The binder covers a surface of helices, strands and loops on an RNA-binding protein from a Paracoccaceae bacterium, where leucine and isoleucine side chains lie among charged and polar ones.

The target sequence, possibly one domain of the protein, is: MKELEHCRIDKWLWACRFFKTRSISHKVVEHGKVRLNGRKLRKPSTLLRITDVITLTRGDSVIVVRVLSLPLHRGSAKNSADWYANI

The starting binder, a nanobody, is: QVQLVESGGGLVQAGGSLRLSCTASGYTSGLRFMAWYRQAPGKERELVAAISRSGNTRYADSVKGRFTISRDNTKNTVSLQMDSLKPEDTAVYYCNAVYVYPRSRRAVDFWGQGTQVTVSS

Computed backbone of the complex, before any changes:
């Protein structure tokens, strides 16, 4: 039941295919490249809930997404896009 | 075009129960999650509960353990079972659905008209 309500942000970013490995997702959060609901994060284990808004800095680009689902596994390219929406 | 129709509000004594229901119609295949928000006089609208298409849930701390959100994806209906109601639960309750456009992946919120819940002491 707890897995239905929360997911670690580093796992979620990896599961949604924003990054190729969990190690990369972990480092990106530690390096301050991610905001959760407007607040910069450094802790990769920070828990996400549905409705949360994530801001991700990637090179010169900023990506803002809304969390729609909390997957248990890394998704395919097709399925993972269903778990967030662009803002 | 998505329309949300709410039902089930009313007046109830403290300790009682109500069940709210909301049915979405129109282009419903793009709906991703549905939620209930509430707004009491003089306060900002707040999230009460949300449920994703796959069953992930989120509850406001003030209602956790008392309220249960559920969803029927075949009927595009979301329900909120409200037990152990308190006077501070008095508010207008709004159904919300988040639709995602397939090409742009942009989200749009749709809202119901609101239904009044009044809990008397």
């Amino acid at each position: 039941m707890k897995e239905l309500e929360h997911c670690r942000i580093d796992k979620w970013l990896w599961a949604c295919r924003f990054f190729k490995t969990r190690s990369i997702s972990h480092k990106v959060v530690e390096h301050g490249k991610v905001r959760l609901n407007g607040r910069k994060l450094r802790k990769p284990s920070t828990l996400l809930r549905i409705t949360d808004v994530i801001t991700l800095t990637r090179g010169d680009s900023v990506i803002v997404v809304r969390v729609l689902s909390l997957p248990l596994h890394r998704g395919s390219a097709k399925n993972s896009a269903d778990w967030y929406a662009n803002i | 075009q998505v329309q949300l129709v709410e039902s089930g509000g009313g007046l109830v004594q403290a300790g009682g129960s109500l069940r709210l229901s909301c049915t979405a119609s129109g282009y419903t295949s793009g709906l991703r999650f549905m939620a209930w928000y509430r707004q009491a006089p003089g306060k900002e609208r707040e999230l009460v509960a949300a449920i994703s298409r796959s069953g992930n849930t989120r509850y406001a701390d003030s209602v956790k353990g008392r309220f249960t959100i559920s969803r029927d994806n075949t009927k595009n209906t979301v329900s909120l079972q409200m037990d152990s109601l308190k006077p501070e639960d008095t508010a207008v309750y709004y159904c919300n659905a988040v639709y995602v456009y397939p090409r742009s992946r942009r989200a749009v919120d749709f809202w119901g008209q609101g239904t009044q819940v009044t809990v008397s002491s």

All structures and changes in binding described here are computed predictions, not experimental observations. Numbering is sequential along each chain, with no antibody scheme. Target residues are marked as such, and all others belong to the binder. Each variant is made from the running best, initially the starting nanobody.

What happens with tryptophan in place of Phe33 in CDR1, plus methionine in place of Ala50 and isoleucine in place of Ser52 in CDR2? Phe33 rests on target Thr51, Arg66 and Leu68, and Ala50 on target Ile50, which Ser52 grazes. The variant is predicted to bind far worse and has no reliable placement. Three larger side chains together may crowd this patch.

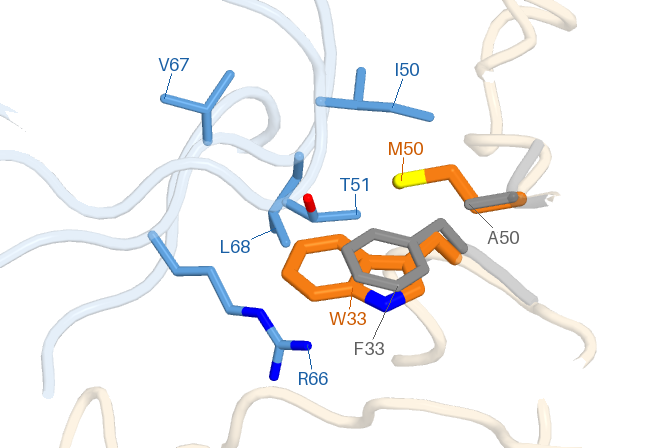
Tryptophan in place of Phe33 and methionine in place of Ala50, overlaid on the earlier pose near target Ile50 and Leu68, with old side chains gray, new ones orange and target residues blue. Throughout, dashed lines are the polar contacts of just the one model drawn; the text goes by what most predictions agree on, which may be fewer bonds.

What about tyrosine in place of Arg32, tyrosine in place of Arg58 and methionine in place of Arg105, one in each CDR? Arg32 and Arg105 form salt bridges with target Asp82, and Arg58 with target Asp52. Predicted binding is far worse, with no dependable pose. Losing these charge pairs is a plausible cause, though no single replacement can be blamed.

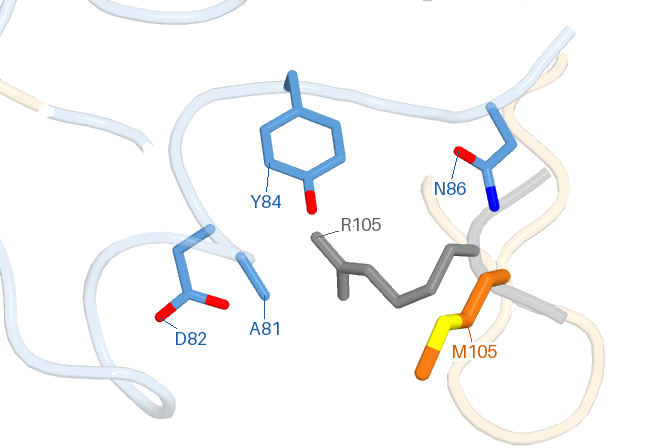
Methionine in place of Arg105, overlaid on the earlier pose near target Ala81 and Asp82.

How does the target take glutamate in place of Phe33 and serine in place of Asn56? In CDR2, Asn56 lies against target Ile50 and Leu70 and hydrogen-bonds to the backbone of target Leu4 and Leu70. This pair is predicted to bind far worse. Glu33 gains a salt bridge with target Arg66 but leaves target Leu68, and Ser56 keeps only the bond to target Leu4. The new charge pair apparently cannot repay the lost contacts.

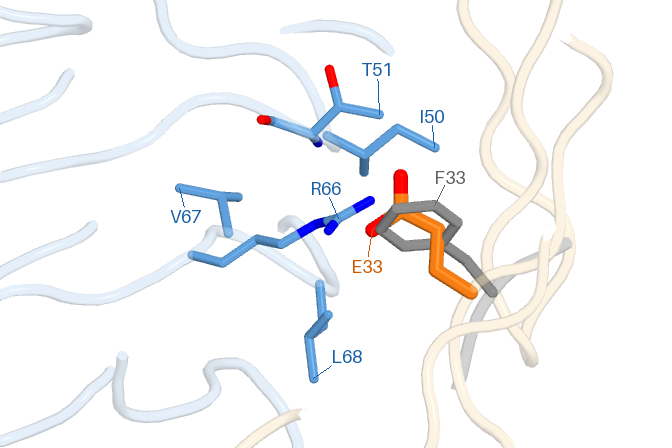
Glutamate in place of Phe33, beside target Thr51, Arg66 and Leu68.

What comes of phenylalanine in place of Tyr59 in CDR2 and tryptophan in place of Arg106 in CDR3, where both old residues only skim the target? Predicted binding is about the same. Trp106 settles against target Ile87 and Phe59 makes no lasting contact, so the added packing brings no evident net gain.

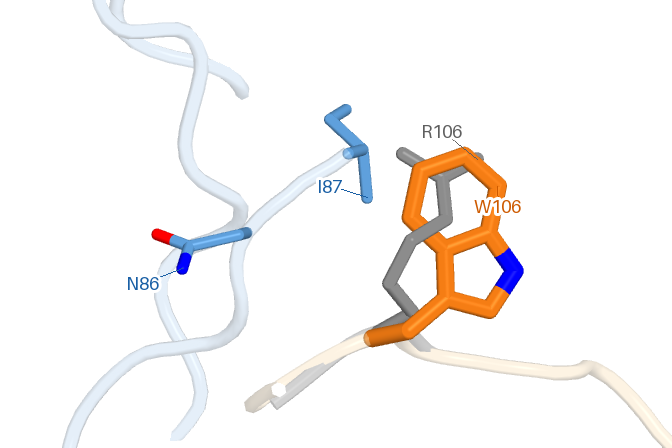
Tryptophan in place of Arg106, beside target Asn86 and Ile87.

And histidine in place of Arg105 with proline in place of Ala107? Both old CDR3 residues form backbone hydrogen bonds with target Asn86, and Arg105 also meets target Ala81 and Asp82. The variant is predicted to bind far worse, without a trustworthy pose. Proline may distort the loop, while histidine lacks arginine's reach and dependable charge.

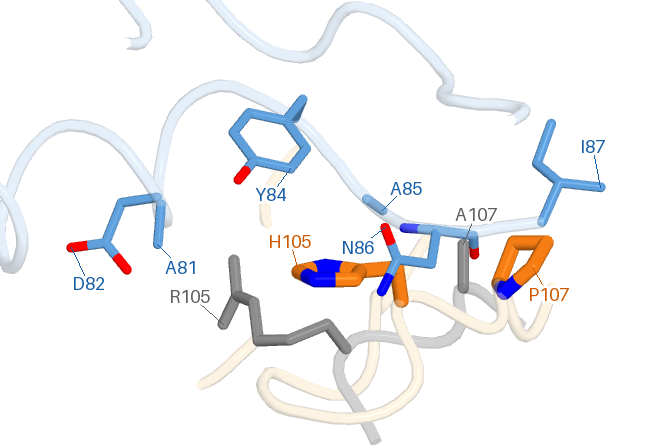
Histidine in place of Arg105 and proline in place of Ala107, overlaid on the earlier pose near target Asp82 and Asn86.

What follows from glycine in place of Phe33 and leucine in place of Asn56, removing the ring on target Leu68 and the amide bonded to the target backbone? Predicted binding is essentially unchanged. Gly33 has no stable contact, but Leu56 packs against target Leu4, Glu5, Ile50 and Leu70. This nonpolar packing, with new hydrogen bonds elsewhere, may offset the losses.

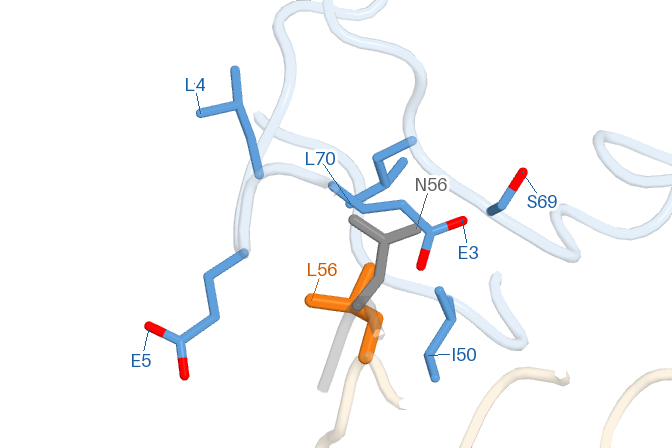
Leucine in place of Asn56, among target Leu4, Glu5, Ile50 and Leu70.

What of tyrosine in place of Leu31, serine in place of Asn56 and isoleucine in place of Val98? Leu31 has no steady partner, Asn56 bonds to the target backbone, and Val98 brushes target Arg66 and Leu68. The combination is predicted to bind worse. Tyr31 and Ile98 add no contacts, while Ser56 only packs against target Ile50, suggesting that serine is too short to do asparagine's work.

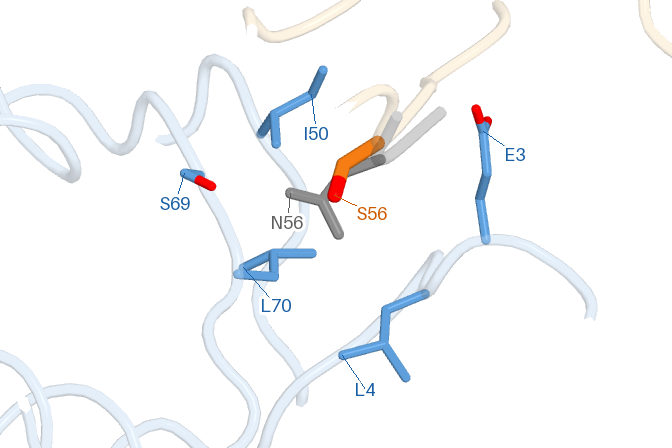
Serine in place of Asn56, near target Leu4, Ile50 and Leu70.

How does a variant fare with asparagine in place of Arg32, aspartate in place of Ser54 and threonine in place of Ala107? Arg32 touches target Leu68 and Asp82, Ser54 grazes target Ser69, and Ala107 bonds to target Asn86. It is predicted to bind better and becomes the running best. Asn32 stays on target Leu68, and Asp54 hydrogen-bonds to target Ser69. That bond may help outweigh the lost salt bridge at 32 and backbone bond at 107.

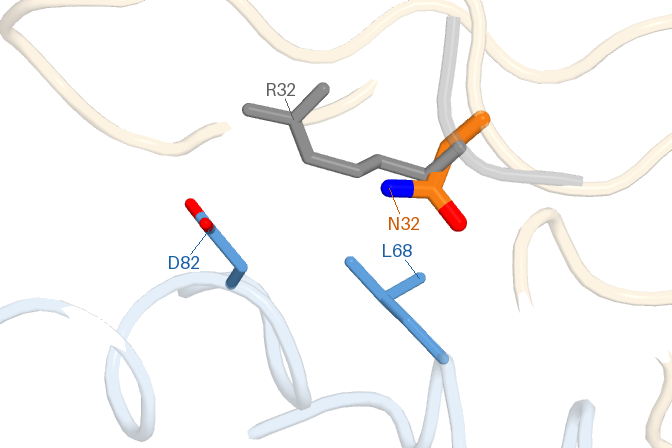
Asparagine in place of Arg32, beside target Leu68 and Asp82.

What about isoleucine in place of Arg58 and asparagine in place of Asp109? Arg58 packs against target Arg49 despite their like charges, hydrogen-bonds to target Ile50 and Thr51, and pairs with target Asp52; Asp109 now only brushes target Arg66. Predicted binding is far worse, and no convincing pose emerges. Isoleucine cannot supply arginine's polar contacts, which seems the likelier cause.

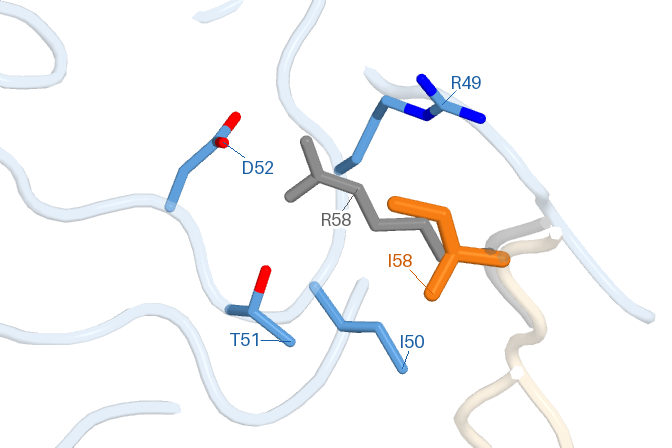
Isoleucine in place of Arg58, overlaid on the earlier pose near target Arg49, Ile50, Thr51 and Asp52.

Within CDR3, what comes of isoleucine in place of Val98, which grazes target Arg66, and arginine in place of Tyr101, which has no regular partner? The variant is predicted to bind better, and both replacements carry forward. Ile98 reaches target Leu68, Arg101 stays free, and Asn32 and Arg53 now engage target Asp82, though some packing elsewhere is lost. Since Ile98 added no contact earlier, its effect probably depends on its surroundings.

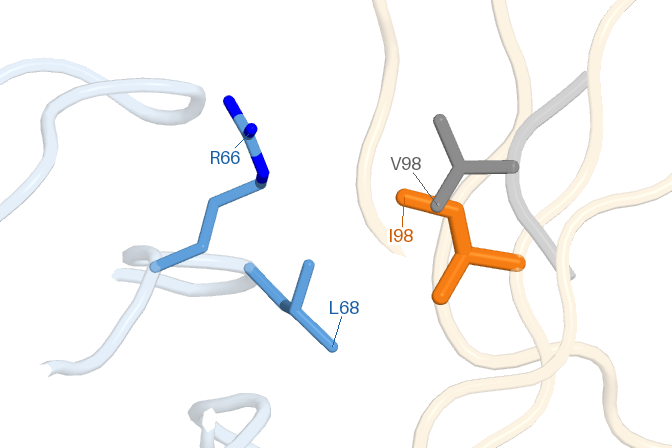
Isoleucine in place of Val98, beside target Arg66 and Leu68.

What happens with glutamine in place of Asn32, serine in place of Asn56 and leucine in place of Val108? Asn32 bonds to the backbone of target Asp82, Asn56 bonds to target Ser69 and Leu70, and Val108 has no lasting contact. This variant is predicted to bind far worse. Gln32 merely packs against target Asp82, Ser56 hardly reaches the target, and Leu108 stays free. The lost hydrogen bonds, along with Arg53's lost salt bridge, may explain it.

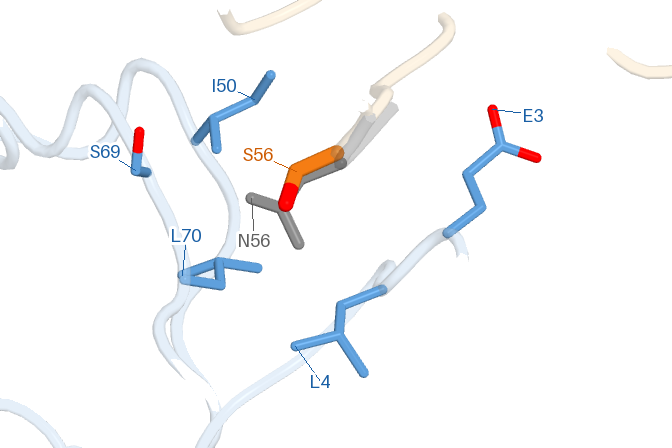
Serine in place of Asn56, near target Ile50, Ser69 and Leu70.

How does CDR2 take methionine in place of Ser52, which sits against target Ser69, and tryptophan in place of Thr57, whose backbone pairs with that of target Leu4? Binding is predicted to be far worse, with no reliable placement. The added bulk may keep the loop from lying close.

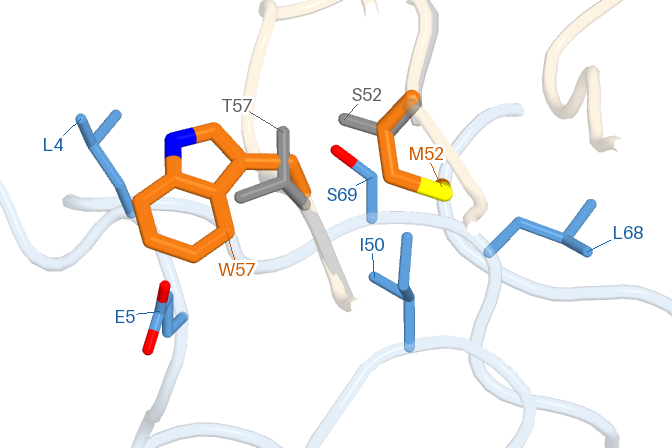
Tryptophan in place of Thr57 and methionine in place of Ser52, overlaid on the earlier pose near target Leu4 and Ser69.

What about valine in place of Asn32, glutamine in place of Arg53 and alanine in place of Val100? Asn32 and Arg53 hold target Asp82, and Val100 rests on target Ala85. The variant is predicted to bind far worse. All three positions keep faint contact at most, plausibly because an amide, a charge and some nonpolar bulk vanish from their sites together.

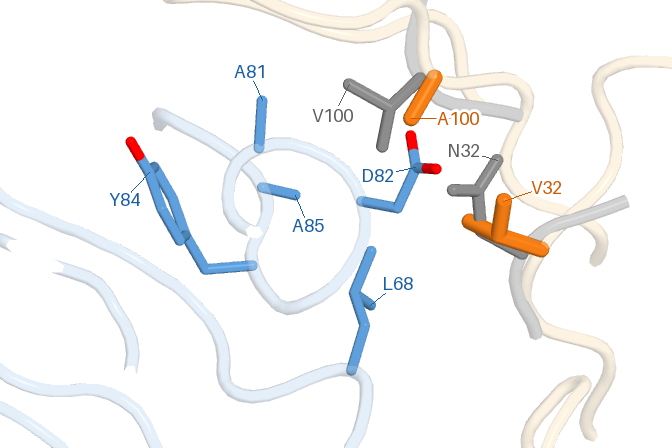
Alanine in place of Val100 and valine in place of Asn32, near target Leu68, Asp82 and Ala85.

What follows from glutamine in place of Asn56, which packs against target Ile50 and Leu70, and glycine in place of Tyr59, which skims target Arg49? The pair is predicted to bind worse. Gln56 keeps the hydrogen bonds but leaves target Ile50, and Asn32 and Arg53 lose their bonds to target Asp82. A longer amide or a flexible glycine may shift the binder.

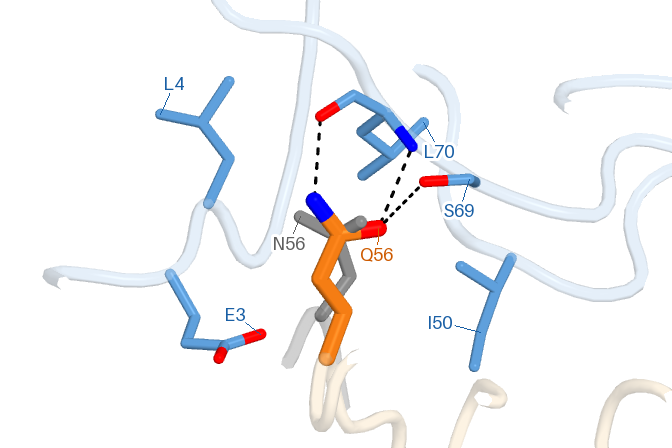
Glutamine in place of Asn56, near target Ile50, Ser69 and Leu70.

In CDR1, what comes of isoleucine in place of Thr28 and leucine in place of Phe33? Thr28 has no stable contact, while Phe33 now covers target Ile50, Thr51 and Leu68. Predicted binding is better, making this the running best. Leu33 retains target Ile50 and Leu68, Asn32 regains target Leu68, and Ile28 stays free, although Thr57 loses its backbone bond. Leucine may fit this nonpolar patch more comfortably, but its effect is not isolated.

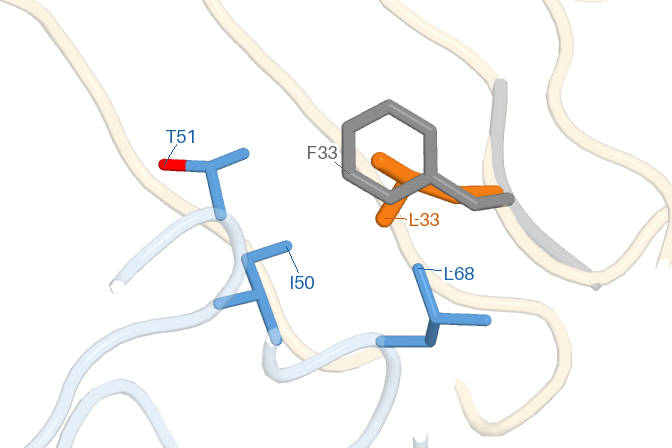
Leucine in place of Phe33, beside target Ile50, Thr51 and Leu68.

And tryptophan in place of Gly55, threonine in place of Tyr59 and glutamate in place of Val108? Gly55 grazes target Glu3, Tyr59 grazes target Arg49, and Val108 has no steady partner. The variant is predicted to bind better, and all three carry forward. Trp55 only brushes target Leu4 and the other two make no lasting contact, so their own contacts do not explain the gain. CDR2 may sit better, since Thr57 recovers its bond to target Leu4 and Asp54 packs against target Ser69.

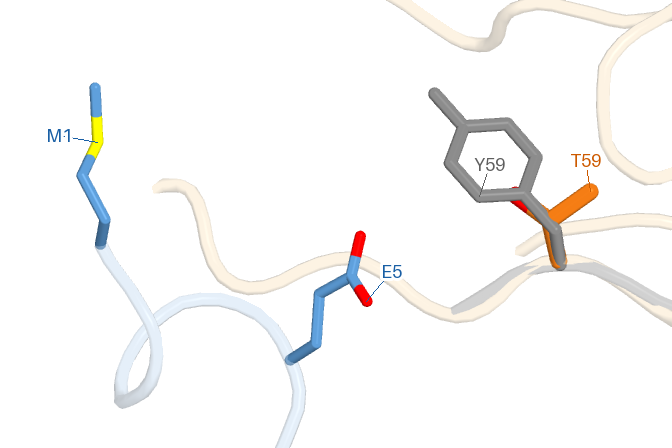
Threonine in place of Tyr59, with target Met1 and Glu5.

What of aspartate in place of Asn32, aspartate in place of Ser52 and serine in place of Arg53? Asn32 and Arg53 engage target Asp82, and Ser52 meets target Ser69. Predicted binding is far worse, with no dependable pose. Adding two acids and removing a positive charge probably repels target Asp82.

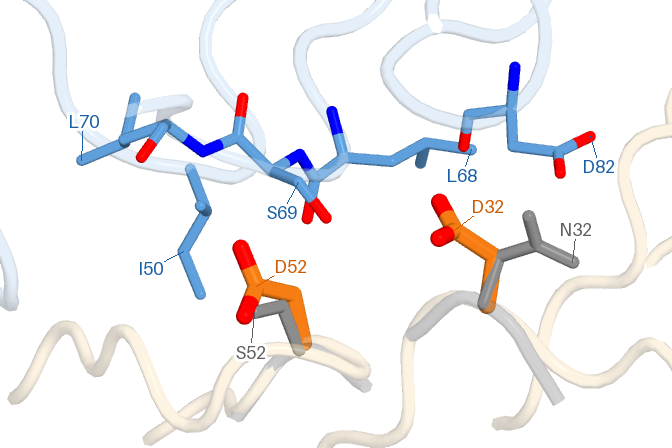
Aspartate in place of both Ser52 and Asn32, overlaid on the earlier pose near target Ser69 and Asp82.

What happens with phenylalanine in place of Arg53, the partner of target Asp82, and tryptophan in place of Thr57, bonded to target Leu4? This variant is predicted to bind far worse. Phe53 finds no stable contact, Trp57 trades the backbone bond for packing against target Glu3 and Glu5, and neighboring residues lose packing. The lost charge and added bulk may together unseat CDR2.

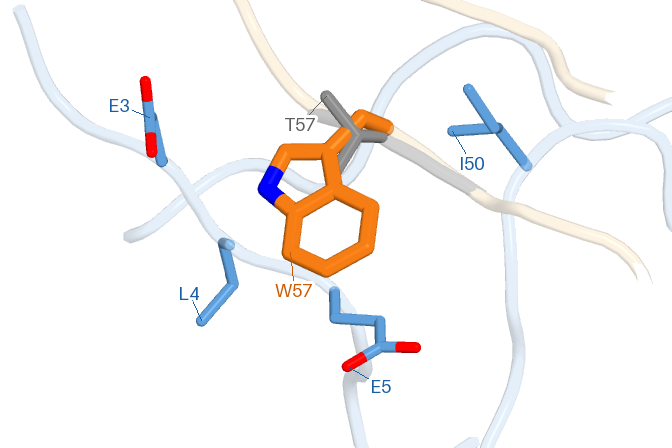
Tryptophan in place of Thr57, near target Glu3, Leu4 and Glu5.

The overall best carries the new residues Ile28, Asn32, Leu33, Asp54, Trp55, Thr59, Ile98, Arg101, Thr107 and Glu108, and is predicted to bind far better than the start, with a confidently modelled interface.

Its sequence is: QVQLVESGGGLVQAGGSLRLSCTASGYISGLNLMAWYRQAPGKERELVAAISRDWNTRTADSVKGRFTISRDNTKNTVSLQMDSLKPEDTAVYYCNAIYVRPRSRRTEDFWGQGTQVTVSS

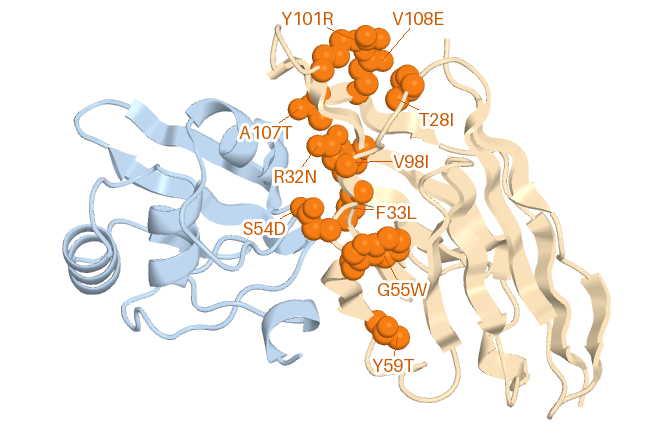
The final complex, with the target pale blue, the binder pale orange and side chains that differ from the start as orange spheres.

The predictions favor medium-sized nonpolar side chains, Leu33 and Ile98, over the patch formed by target Ile50 and Leu68, with small residues at binder positions 50 and 52. They favor a close-lying CDR2, in which Asp54 bonds to target Ser69, Asn56 combines packing with bonds to the target backbone, Thr57 pairs with target Leu4, and Arg58 reaches target Asp52. Around target Asp82, they favor an amide at 32 and arginines at 53 and 105.

Variants with serine at 56, tryptophan at 57, bulk at 52, added acids at 32 and 52, or the loss of Arg53, Arg58 or Arg105 are all predicted to bind worse. Because every replacement comes with others, these preferences are inferences from combinations.